User: What surface does this antibody Fv cover on its target, a Knr4/Smi1-like domain-containing protein from Bacillales?

Target: MDFTKLNIHEKNDNAEELEILEVEKEMGGKLPALYKMILRRMNGFLLDEGVSLYGTEDICERNSTWEVSIYAQGYIAIGDDSGGTVLLMVFEENATTVIGVDAGDMDPLNGVTIAFDIAEWIEKGCQMTY

Starting binder: VH: QVQLQQSGPELVRPGVSVKISCKGSGYTFTSGYMHWVKQSHAESLEWIGVISPKSGRTNYNQKFKDKATMTVDISSSTAYLELARLTSEDSAIYYCARRVVYPDVKEYWGQGTLVTVSS VL: DIVMTQTPKFLLVSAGDKVTITCKASQSIGKSLTWYQQKPGQSPKLLIYYASSRYTGVPDRFTGSGYGTDFTFTISTVQAEDLAVYFCQQRYSRGSTFGGGTKVEIK

This is the structural model for those sequences.
Amino acid sequence: MDFTKLNIHEKNDNAEELEILEVEKEMGGKLPALYKMILRRMNGFLLDEGVSLYGTEDICERNSTWEVSIYAQGYIAIGDDSGGTVLLMVFEENATTVIGVDAGDMDPLNGVTIAFDIAEWIEKGCQMTY
Amino acid sequence: QVQLQQSGPELVRPGVSVKISCKGSGYTFTSGYMHWVKQSHAESLEWIGVISPKSGRTNYNQKFKDKATMTVDISSSTAYLELARLTSEDSAIYYCARRVVYPDVKEYWGQGTLVTVSS
Amino acid sequence: DIVMTQTPKFLLVSAGDKVTITCKASQSIGKSLTWYQQKPGQSPKLLIYYASSRYTGVPDRFTGSGYGTDFTFTISTVQAEDLAVYFCQQRYSRGSTFGGGTKVEIK
């Protein structure tokens, strides 16, 4: 996986398997496999443009603060754009699509597809087209 | 040209309700999101909630869930905010604001509606 | 709620002066900070999003910076039309919150 197009402001070292397993236990489900692949290379980041991908230290708090389990049941927030758009994936191991939603609404049915494959989205520089 | 035109000032007595309107023009009304914001004085802004005109789904700031009701009328391209059981603490300017997620960062505000609750 | 503490509350400056306004968040909010301008009798207008990105049509004299808990908004050479109240807003939680505002007056 190629991260060279990312304008990284902050990043974390790769996630350990135990850290990923703790998140899955706490959240009660399997994280998307492509998202876990990213975490094993870079455990969350913040770009200069404001796009963030959550790491194992943040994702539980971020989903709680966004109230995802209340307003977007069956989804998980894996990032945001720092400007009121939350990035969701279906909370299933085989999920690949990234959906953007208004943070106040949080409804995936009102959202827009940001990318059909999160790994491709990363390799293209996490573009939001704002 | 996107415009949000709000209804005029309201002077009301305590205990009644008021319903203010926000008419959108220059865009497809069912695209994006309509937010409502209260300004109780020049330096105090509070988010009331958001409604999706496409689905009619609402999400409220918990502080306002028993005070405010947001609705839309798609046929007239108008969003409404109803405020119930008014007290002097509800005296404020109320704004509608349209936000879109994709493809651009765009945010448009109505001119505001002054609600004055006389005691 | 995430509390946004905005300082100063009031500035009286001359045209051409540099204006600096700060917002401090009660917890880290990354880059999830927006700045608004509200001129007298008008609705708020978005100036800065992502802490540092200027909205379309915003002049270069308006800049923002910061991340985490400490954020700064600057007008490099203030002009008479910049008389306004300026607000920060966090967009880190669903129930977003605003700073208390800074009134900027020009001599």

Advisor: It covers acidic, glycine-rich loops, part of a helix and a hydrophobic stretch of strand. All structures and binding effects here come from computation, not laboratory measurement. Numbering runs sequentially along each chain, and residues without a heavy-chain or light-chain label are the target's. Each candidate is compared with its parent, the best design so far.

User: In the model, does heavy-chain Tyr102 to Ile tighten or loosen the complex?

Advisor: It tightens the modelled complex, and this candidate becomes the parent. The CDR-H3 tyrosine packs against target Val112, Ile114, Met128 and Thr129, whereas isoleucine holds no steady contact. Heavy-chain Arg99 and Val101 also lose contacts, so the contacts do not explain the gain.

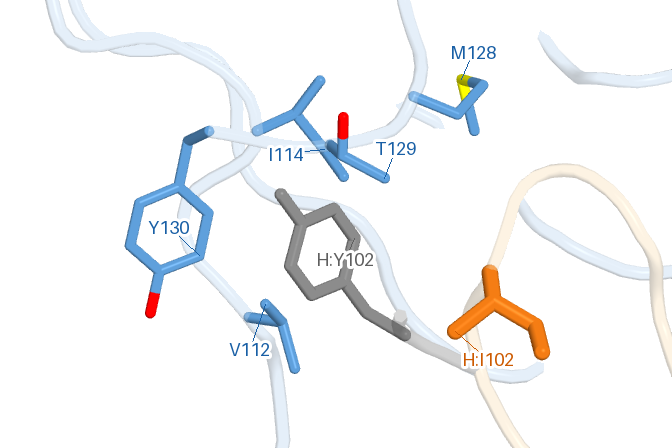
Heavy-chain Tyr102 to Ile, with the old side chain gray, the new one orange, and target Val112, Ile114, Met128 and Thr129 blue. These views use one predicted model apiece and draw its polar contacts as dashes; the text goes by what most predictions agree on, which may be fewer bonds.

User: Is it true, as my colleague thinks, that heavy-chain Arg99 to Lys binds more poorly than the parent?

Advisor: No, predicted binding is comparable, and the parent stays. In this parent, the CDR-H3 arginine only grazes target Asp102, and lysine brushes Asp102 and Gly83. Keeping a positive charge near the aspartate may be enough.

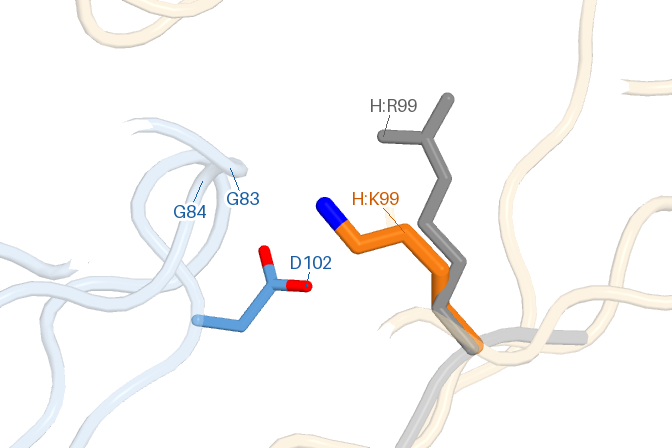
Heavy-chain Arg99 to Lys, with target Gly83, Gly84 and Asp102.

User: Does binding get worse or better with light-chain Arg94 to Thr?

Advisor: Much worse, the model predicts. This CDR-L3 arginine forms a salt bridge with target Glu67, and both packs against and hydrogen-bonds to Tyr71 and the Gly104 backbone. With threonine there is no reliable pose. A short, neutral side chain probably cannot span this site.

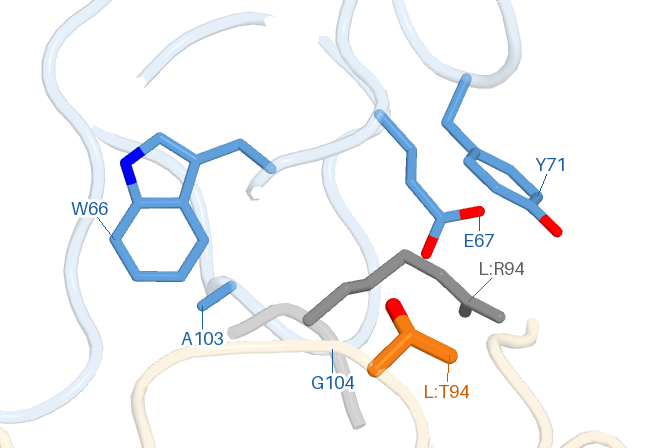
Light-chain Arg94 to Thr, overlaid on the parent's pose, with target Glu67, Tyr71 and Gly104.

User: If light-chain Arg94 to Trp goes in, is the complex more or less stable?

Advisor: Far less stable in the prediction, so the parent keeps arginine. Again the binder cannot be placed with confidence. Bulk alone apparently cannot replace a flexible, positive side chain reaching toward target Glu67 and Gly104.

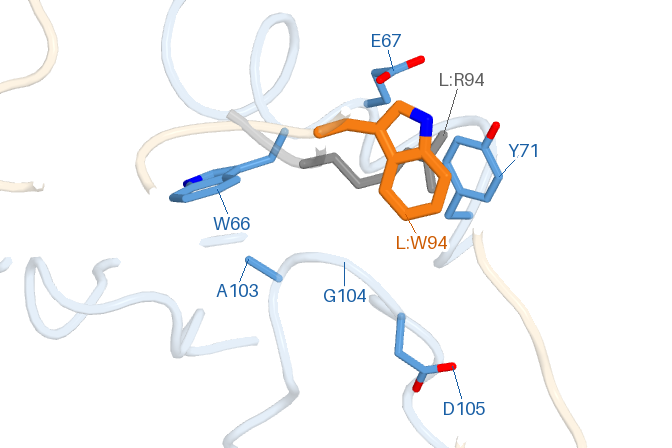
Light-chain Arg94 to Trp, overlaid on the parent's pose, with target Glu67, Tyr71 and Gly104.

User: Does heavy-chain Val101 to Ile tighten or loosen the modelled complex?

Advisor: It tightens the computed complex and is carried forward. In CDR-H3, valine rests on target Thr85, Gly100 and Val101. Isoleucine keeps these and reaches Val112, while heavy-chain Arg99 gains a hydrogen bond to the Gly84 backbone. The extra carbon likely fills out this hydrophobic patch.

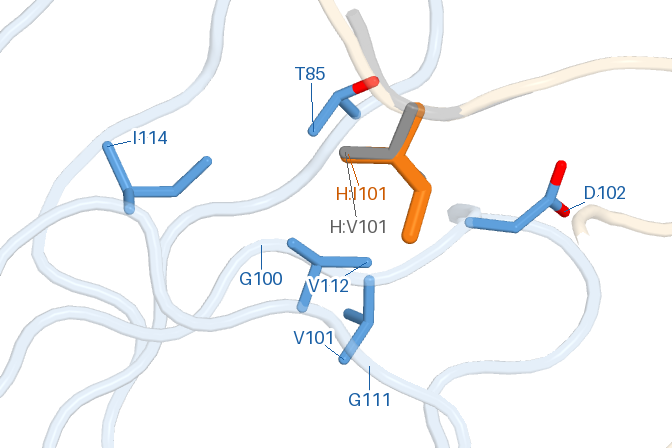
Heavy-chain Val101 to Ile, with target Thr85, Gly100, Val101 and Val112.

User: My colleague suspects that heavy-chain Tyr33 to Ser weakens binding. Does it?

Advisor: Yes, predicted binding is weaker, and the mutation is dropped. The CDR-H1 tyrosine lies against target Asp102, Asp105 and Asn110 and hydrogen-bonds to the Asn110 backbone. Serine hydrogen-bonds to Asp105 and Asn110 but packs only on Asp102, and heavy-chain Trp47, Ser55 and Asn59 lose contacts. The new bonds seem not to replace the ring's broad surface.

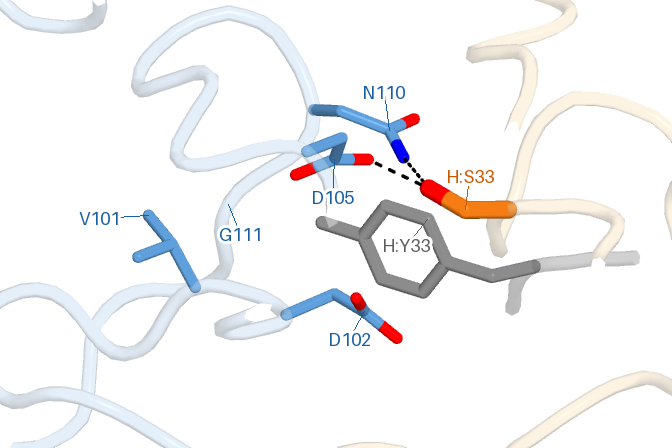
Heavy-chain Tyr33 to Ser, with target Asp102, Asp105 and Asn110.

User: Can you tell me whether binding gets worse or better with light-chain Arg94 to Lys?

Advisor: Most likely neither, by the prediction, so arginine stays. Lysine loses the salt bridge to target Glu67 and the hydrogen bond to Tyr71. It still packs on Tyr71 and Gly104, bonds to the Gly104 backbone, and adds Met106. Set beside threonine and tryptophan, this suggests that a long, positive side chain matters more than that particular salt bridge.

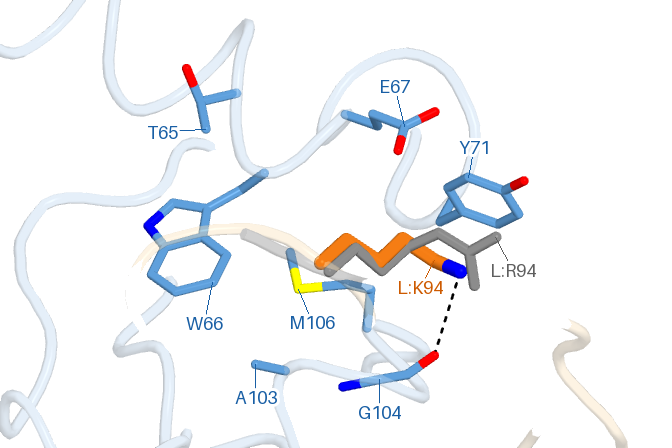
Light-chain Arg94 to Lys, with target Glu67, Tyr71, Gly104 and Met106.

User: With light-chain Tyr50 to Thr, would the complex be more or less stable?

Advisor: More stable, as computed, making this the new parent. The CDR-L2 tyrosine packs on target Glu49, Gly50 and Ser82, and threonine keeps only the last two. A smaller side chain may sit more easily against these loops, though the contacts alone do not account for the improvement.

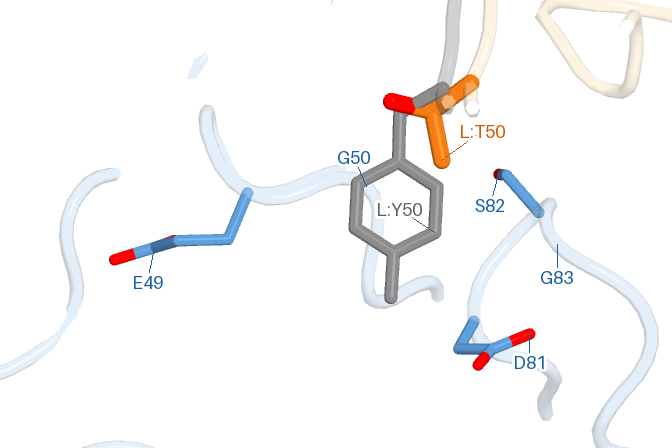
Light-chain Tyr50 to Thr, with target Glu49, Gly50 and Ser82.

User: What does heavy-chain Asn59 to Ile do to the modelled complex?

Advisor: It loosens it greatly in the model, and the parent stands. The CDR-H2 asparagine touches target Tyr71 and hydrogen-bonds to the Asp105 backbone. Isoleucine still touches Tyr71, but its side chain cannot form that bond, probably leaving a backbone group without a partner. Heavy-chain Ile102, which meets Val112 in this parent, also loses that contact.

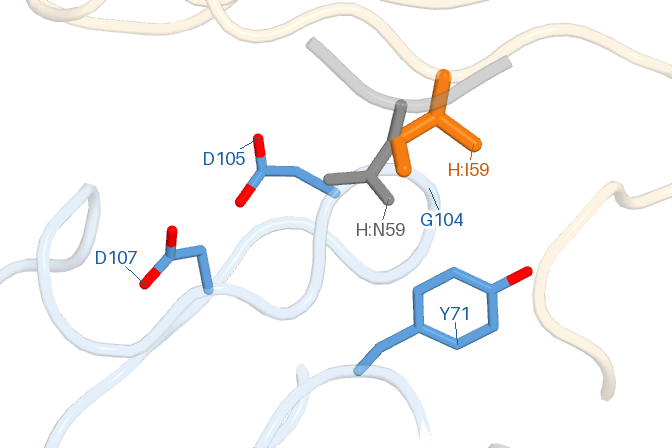
Heavy-chain Asn59 to Ile, with target Tyr71 and Asp105.

User: Does light-chain Ser32 to Tyr bind more poorly than the parent, as my colleague thinks?

Advisor: Yes, the prediction is for poorer binding, so serine remains. In CDR-L1, serine touches only target Ser82. Tyrosine adds packing on Arg62 and Asp80 and a hydrogen bond to Asp80, but heavy-chain Asn59 leaves Tyr71 and light-chain Arg91 leaves Gly84. The ring may win local contacts by disturbing the fit elsewhere.

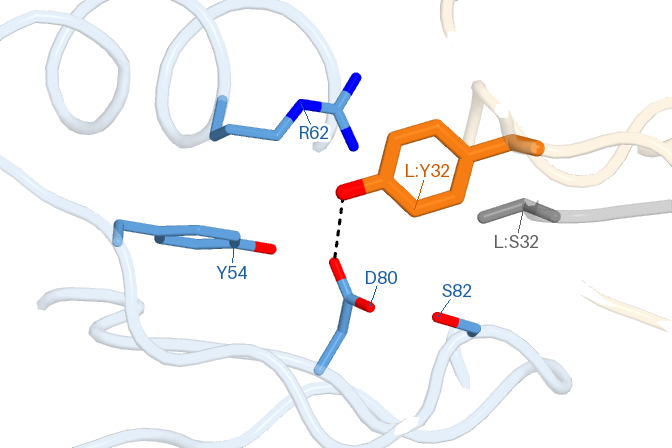
Light-chain Ser32 to Tyr, with target Arg62, Asp80 and Ser82.

User: On the current parent, does heavy-chain Tyr33 to Ser make binding worse or better?

Advisor: Worse again in the prediction, and it is set aside. Here tyrosine bonds to the backbones of target Asp102 and Asn110, packing on both and on Asp105. Serine offers only hydrogen bonds to Asp105 and Asn110. Heavy-chain Trp47 again loses Gly104, and heavy-chain Ser55 trades Asn110 for Asp107, suggesting that the ring also steadies its neighbours.

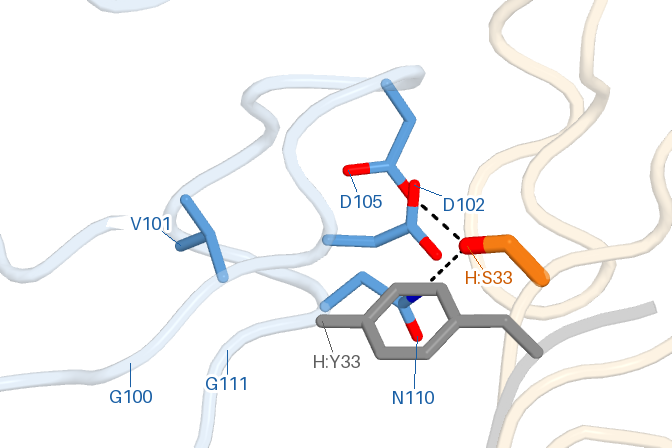
Heavy-chain Tyr33 to Ser, with target Asp102, Asp105 and Asn110.

User: If heavy-chain Asp104 to Thr goes in, is the complex more or less stable?

Advisor: About equally stable in the model, so the parent is unchanged. The CDR-H3 aspartate leans on target Thr129, while threonine makes no lasting contact. Neither that contact nor the charge seems to contribute much.

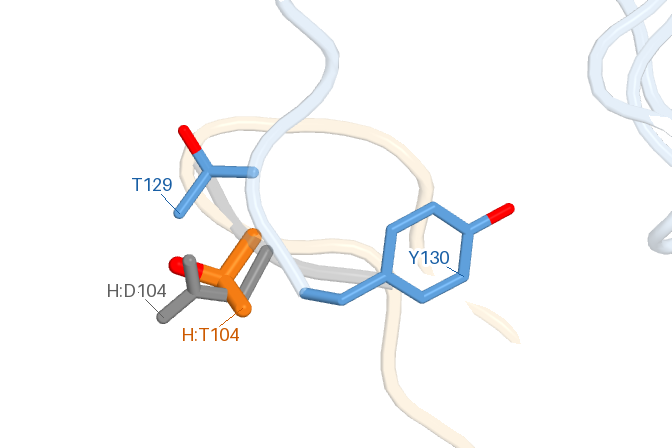
Heavy-chain Asp104 to Thr, with target Thr129 and Tyr130.

User: Does heavy-chain Ile102 to Phe tighten or loosen the complex?

Advisor: Neither; the modelled stability is about the same, and isoleucine stays. It now packs on target Val112 and Ile114, while phenylalanine meets Val112 and Tyr130. Either hydrophobic side chain seems to suit this patch, so ring size alone is unlikely to explain the earlier tyrosine result.

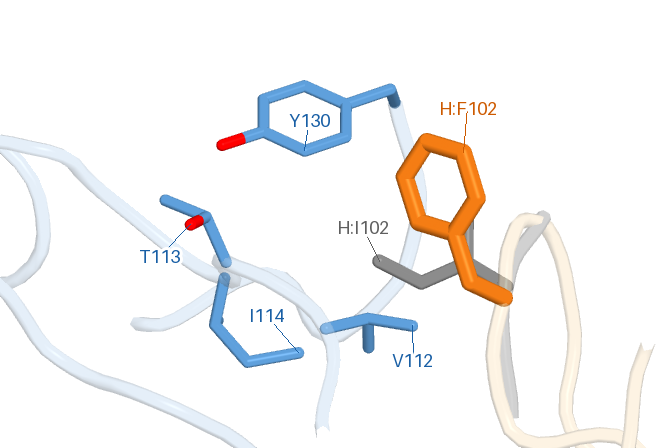
Heavy-chain Ile102 to Phe, with target Val112, Ile114 and Tyr130.

User: My colleague expects weaker binding from light-chain Tyr92 to Gln. Does the model agree?

Advisor: Yes, it predicts far weaker binding, so tyrosine is kept. This CDR-L3 residue hydrogen-bonds to Glu61 and Arg62 and packs on Arg62 and Thr65 in the target's helix. Glutamine retains only its backbone bond and packing with Arg62, and heavy-chain Val50 and Asn59 lose contacts. The helix appears to favor a flat ring with a polar tip.

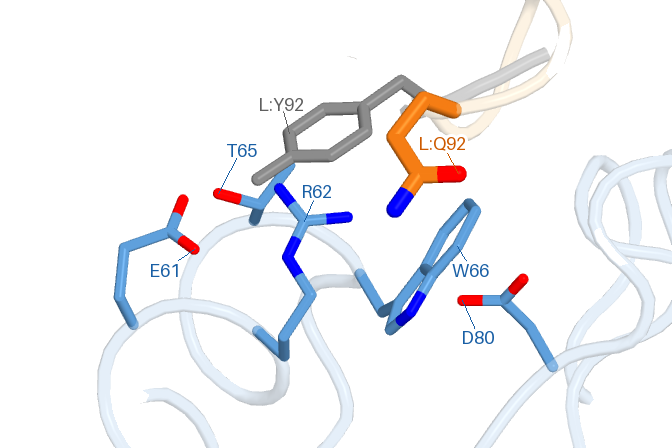
Light-chain Tyr92 to Gln, with target Glu61, Arg62 and Thr65.

User: Is binding worse or better with heavy-chain Pro103 to Ser?

Advisor: Most likely neither, as modelled, and the parent carries on. The CDR-H3 proline rests on target Tyr130, whereas serine merely skims Met128, and heavy-chain Asn59 loses its touch on Tyr71. Proline's rigidity and packing appear dispensable.

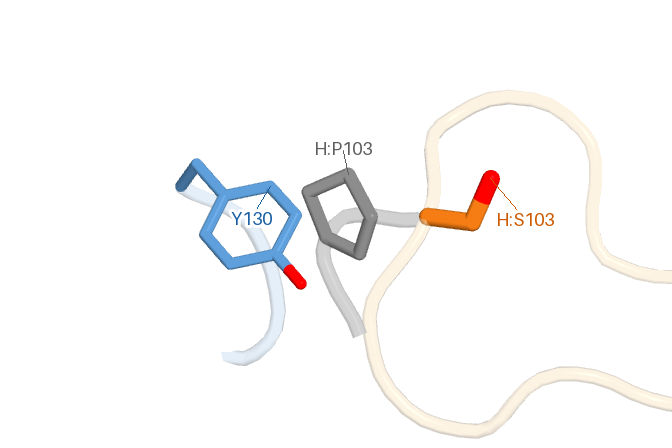
Heavy-chain Pro103 to Ser, with target Tyr130.

User: Would heavy-chain Arg99 to Ile leave the complex more or less stable?

Advisor: Much less stable, the model predicts, so arginine is retained. In this parent it forms a salt bridge with target Asp102 and hydrogen-bonds to Thr85 and the backbones of Gly83 and Gly84. With isoleucine the binder adopts a different pose, where this residue only grazes Tyr71. Since lysine is tolerated in an earlier parent, the site probably needs length and positive charge.

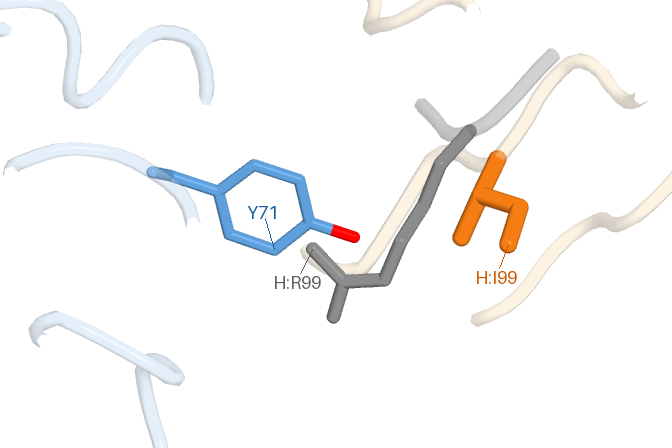
Heavy-chain Arg99 to Ile, with the parent overlaid on the new pose and target Tyr71 shown.

User: In the model, does heavy-chain Pro103 to Asp tighten or loosen the complex?

Advisor: Neither; predicted binding is similar, and proline stays. Aspartate gives up target Tyr130 and hardly reaches Thr129. Heavy-chain Ile102 picks up Thr129, while heavy-chain Arg99 loses its bond to Thr85. Like serine, aspartate suggests a permissive position.

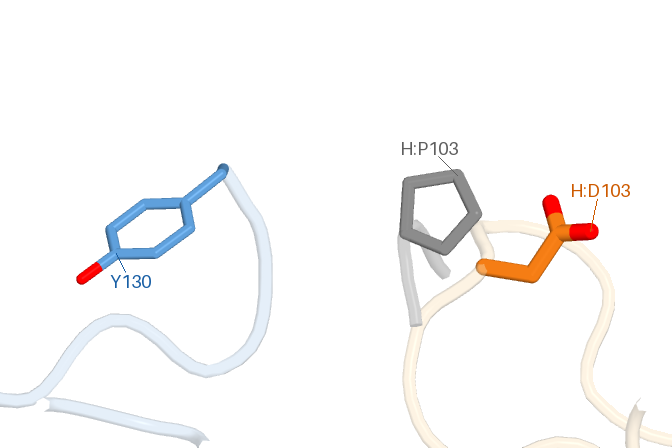
Heavy-chain Pro103 to Asp, with target Tyr130.

User: Which design is best overall, and what does this target want from a binder?

Advisor: The best carries heavy-chain Val101 to Ile, heavy-chain Tyr102 to Ile and light-chain Tyr50 to Thr. It is predicted to bind far better than the starting design, with a confidently modelled interface.

Final binder: VH: QVQLQQSGPELVRPGVSVKISCKGSGYTFTSGYMHWVKQSHAESLEWIGVISPKSGRTNYNQKFKDKATMTVDISSSTAYLELARLTSEDSAIYYCARRVIIPDVKEYWGQGTLVTVSS VL: DIVMTQTPKFLLVSAGDKVTITCKASQSIGKSLTWYQQKPGQSPKLLIYTASSRYTGVPDRFTGSGYGTDFTFTISTVQAEDLAVYFCQQRYSRGSTFGGGTKVEIK

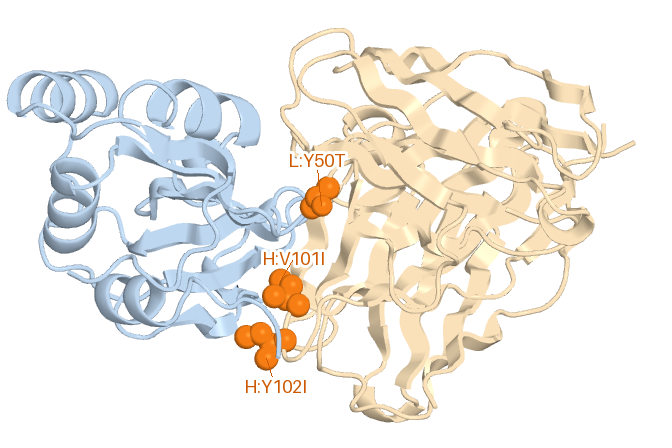
The whole final complex, with the target pale blue, the binder pale orange and the mutated side chains as orange spheres.

The predictions favor long, positive side chains at heavy-chain 99, facing target Asp102 and the Gly83 loop, and at light-chain 94, facing Tyr71 and Gly104. They favor tyrosine at heavy-chain 33 against Asp102, Asp105 and Asn110, tyrosine at light-chain 92 against the helix, and asparagine at heavy-chain 59 to bond with the Asp105 backbone.

Around target Val112, they favor isoleucine at heavy-chain 101 and isoleucine or phenylalanine at heavy-chain 102. Beside Ser82, small residues at light-chain 32 and 50 fare better than tyrosine. Heavy-chain 103 and 104 tolerate the mutations tried. The predictions argue against removing either key positive charge, shrinking the two anchoring tyrosines, replacing the asparagine with a hydrophobic residue, or adding bulk merely to gain contacts.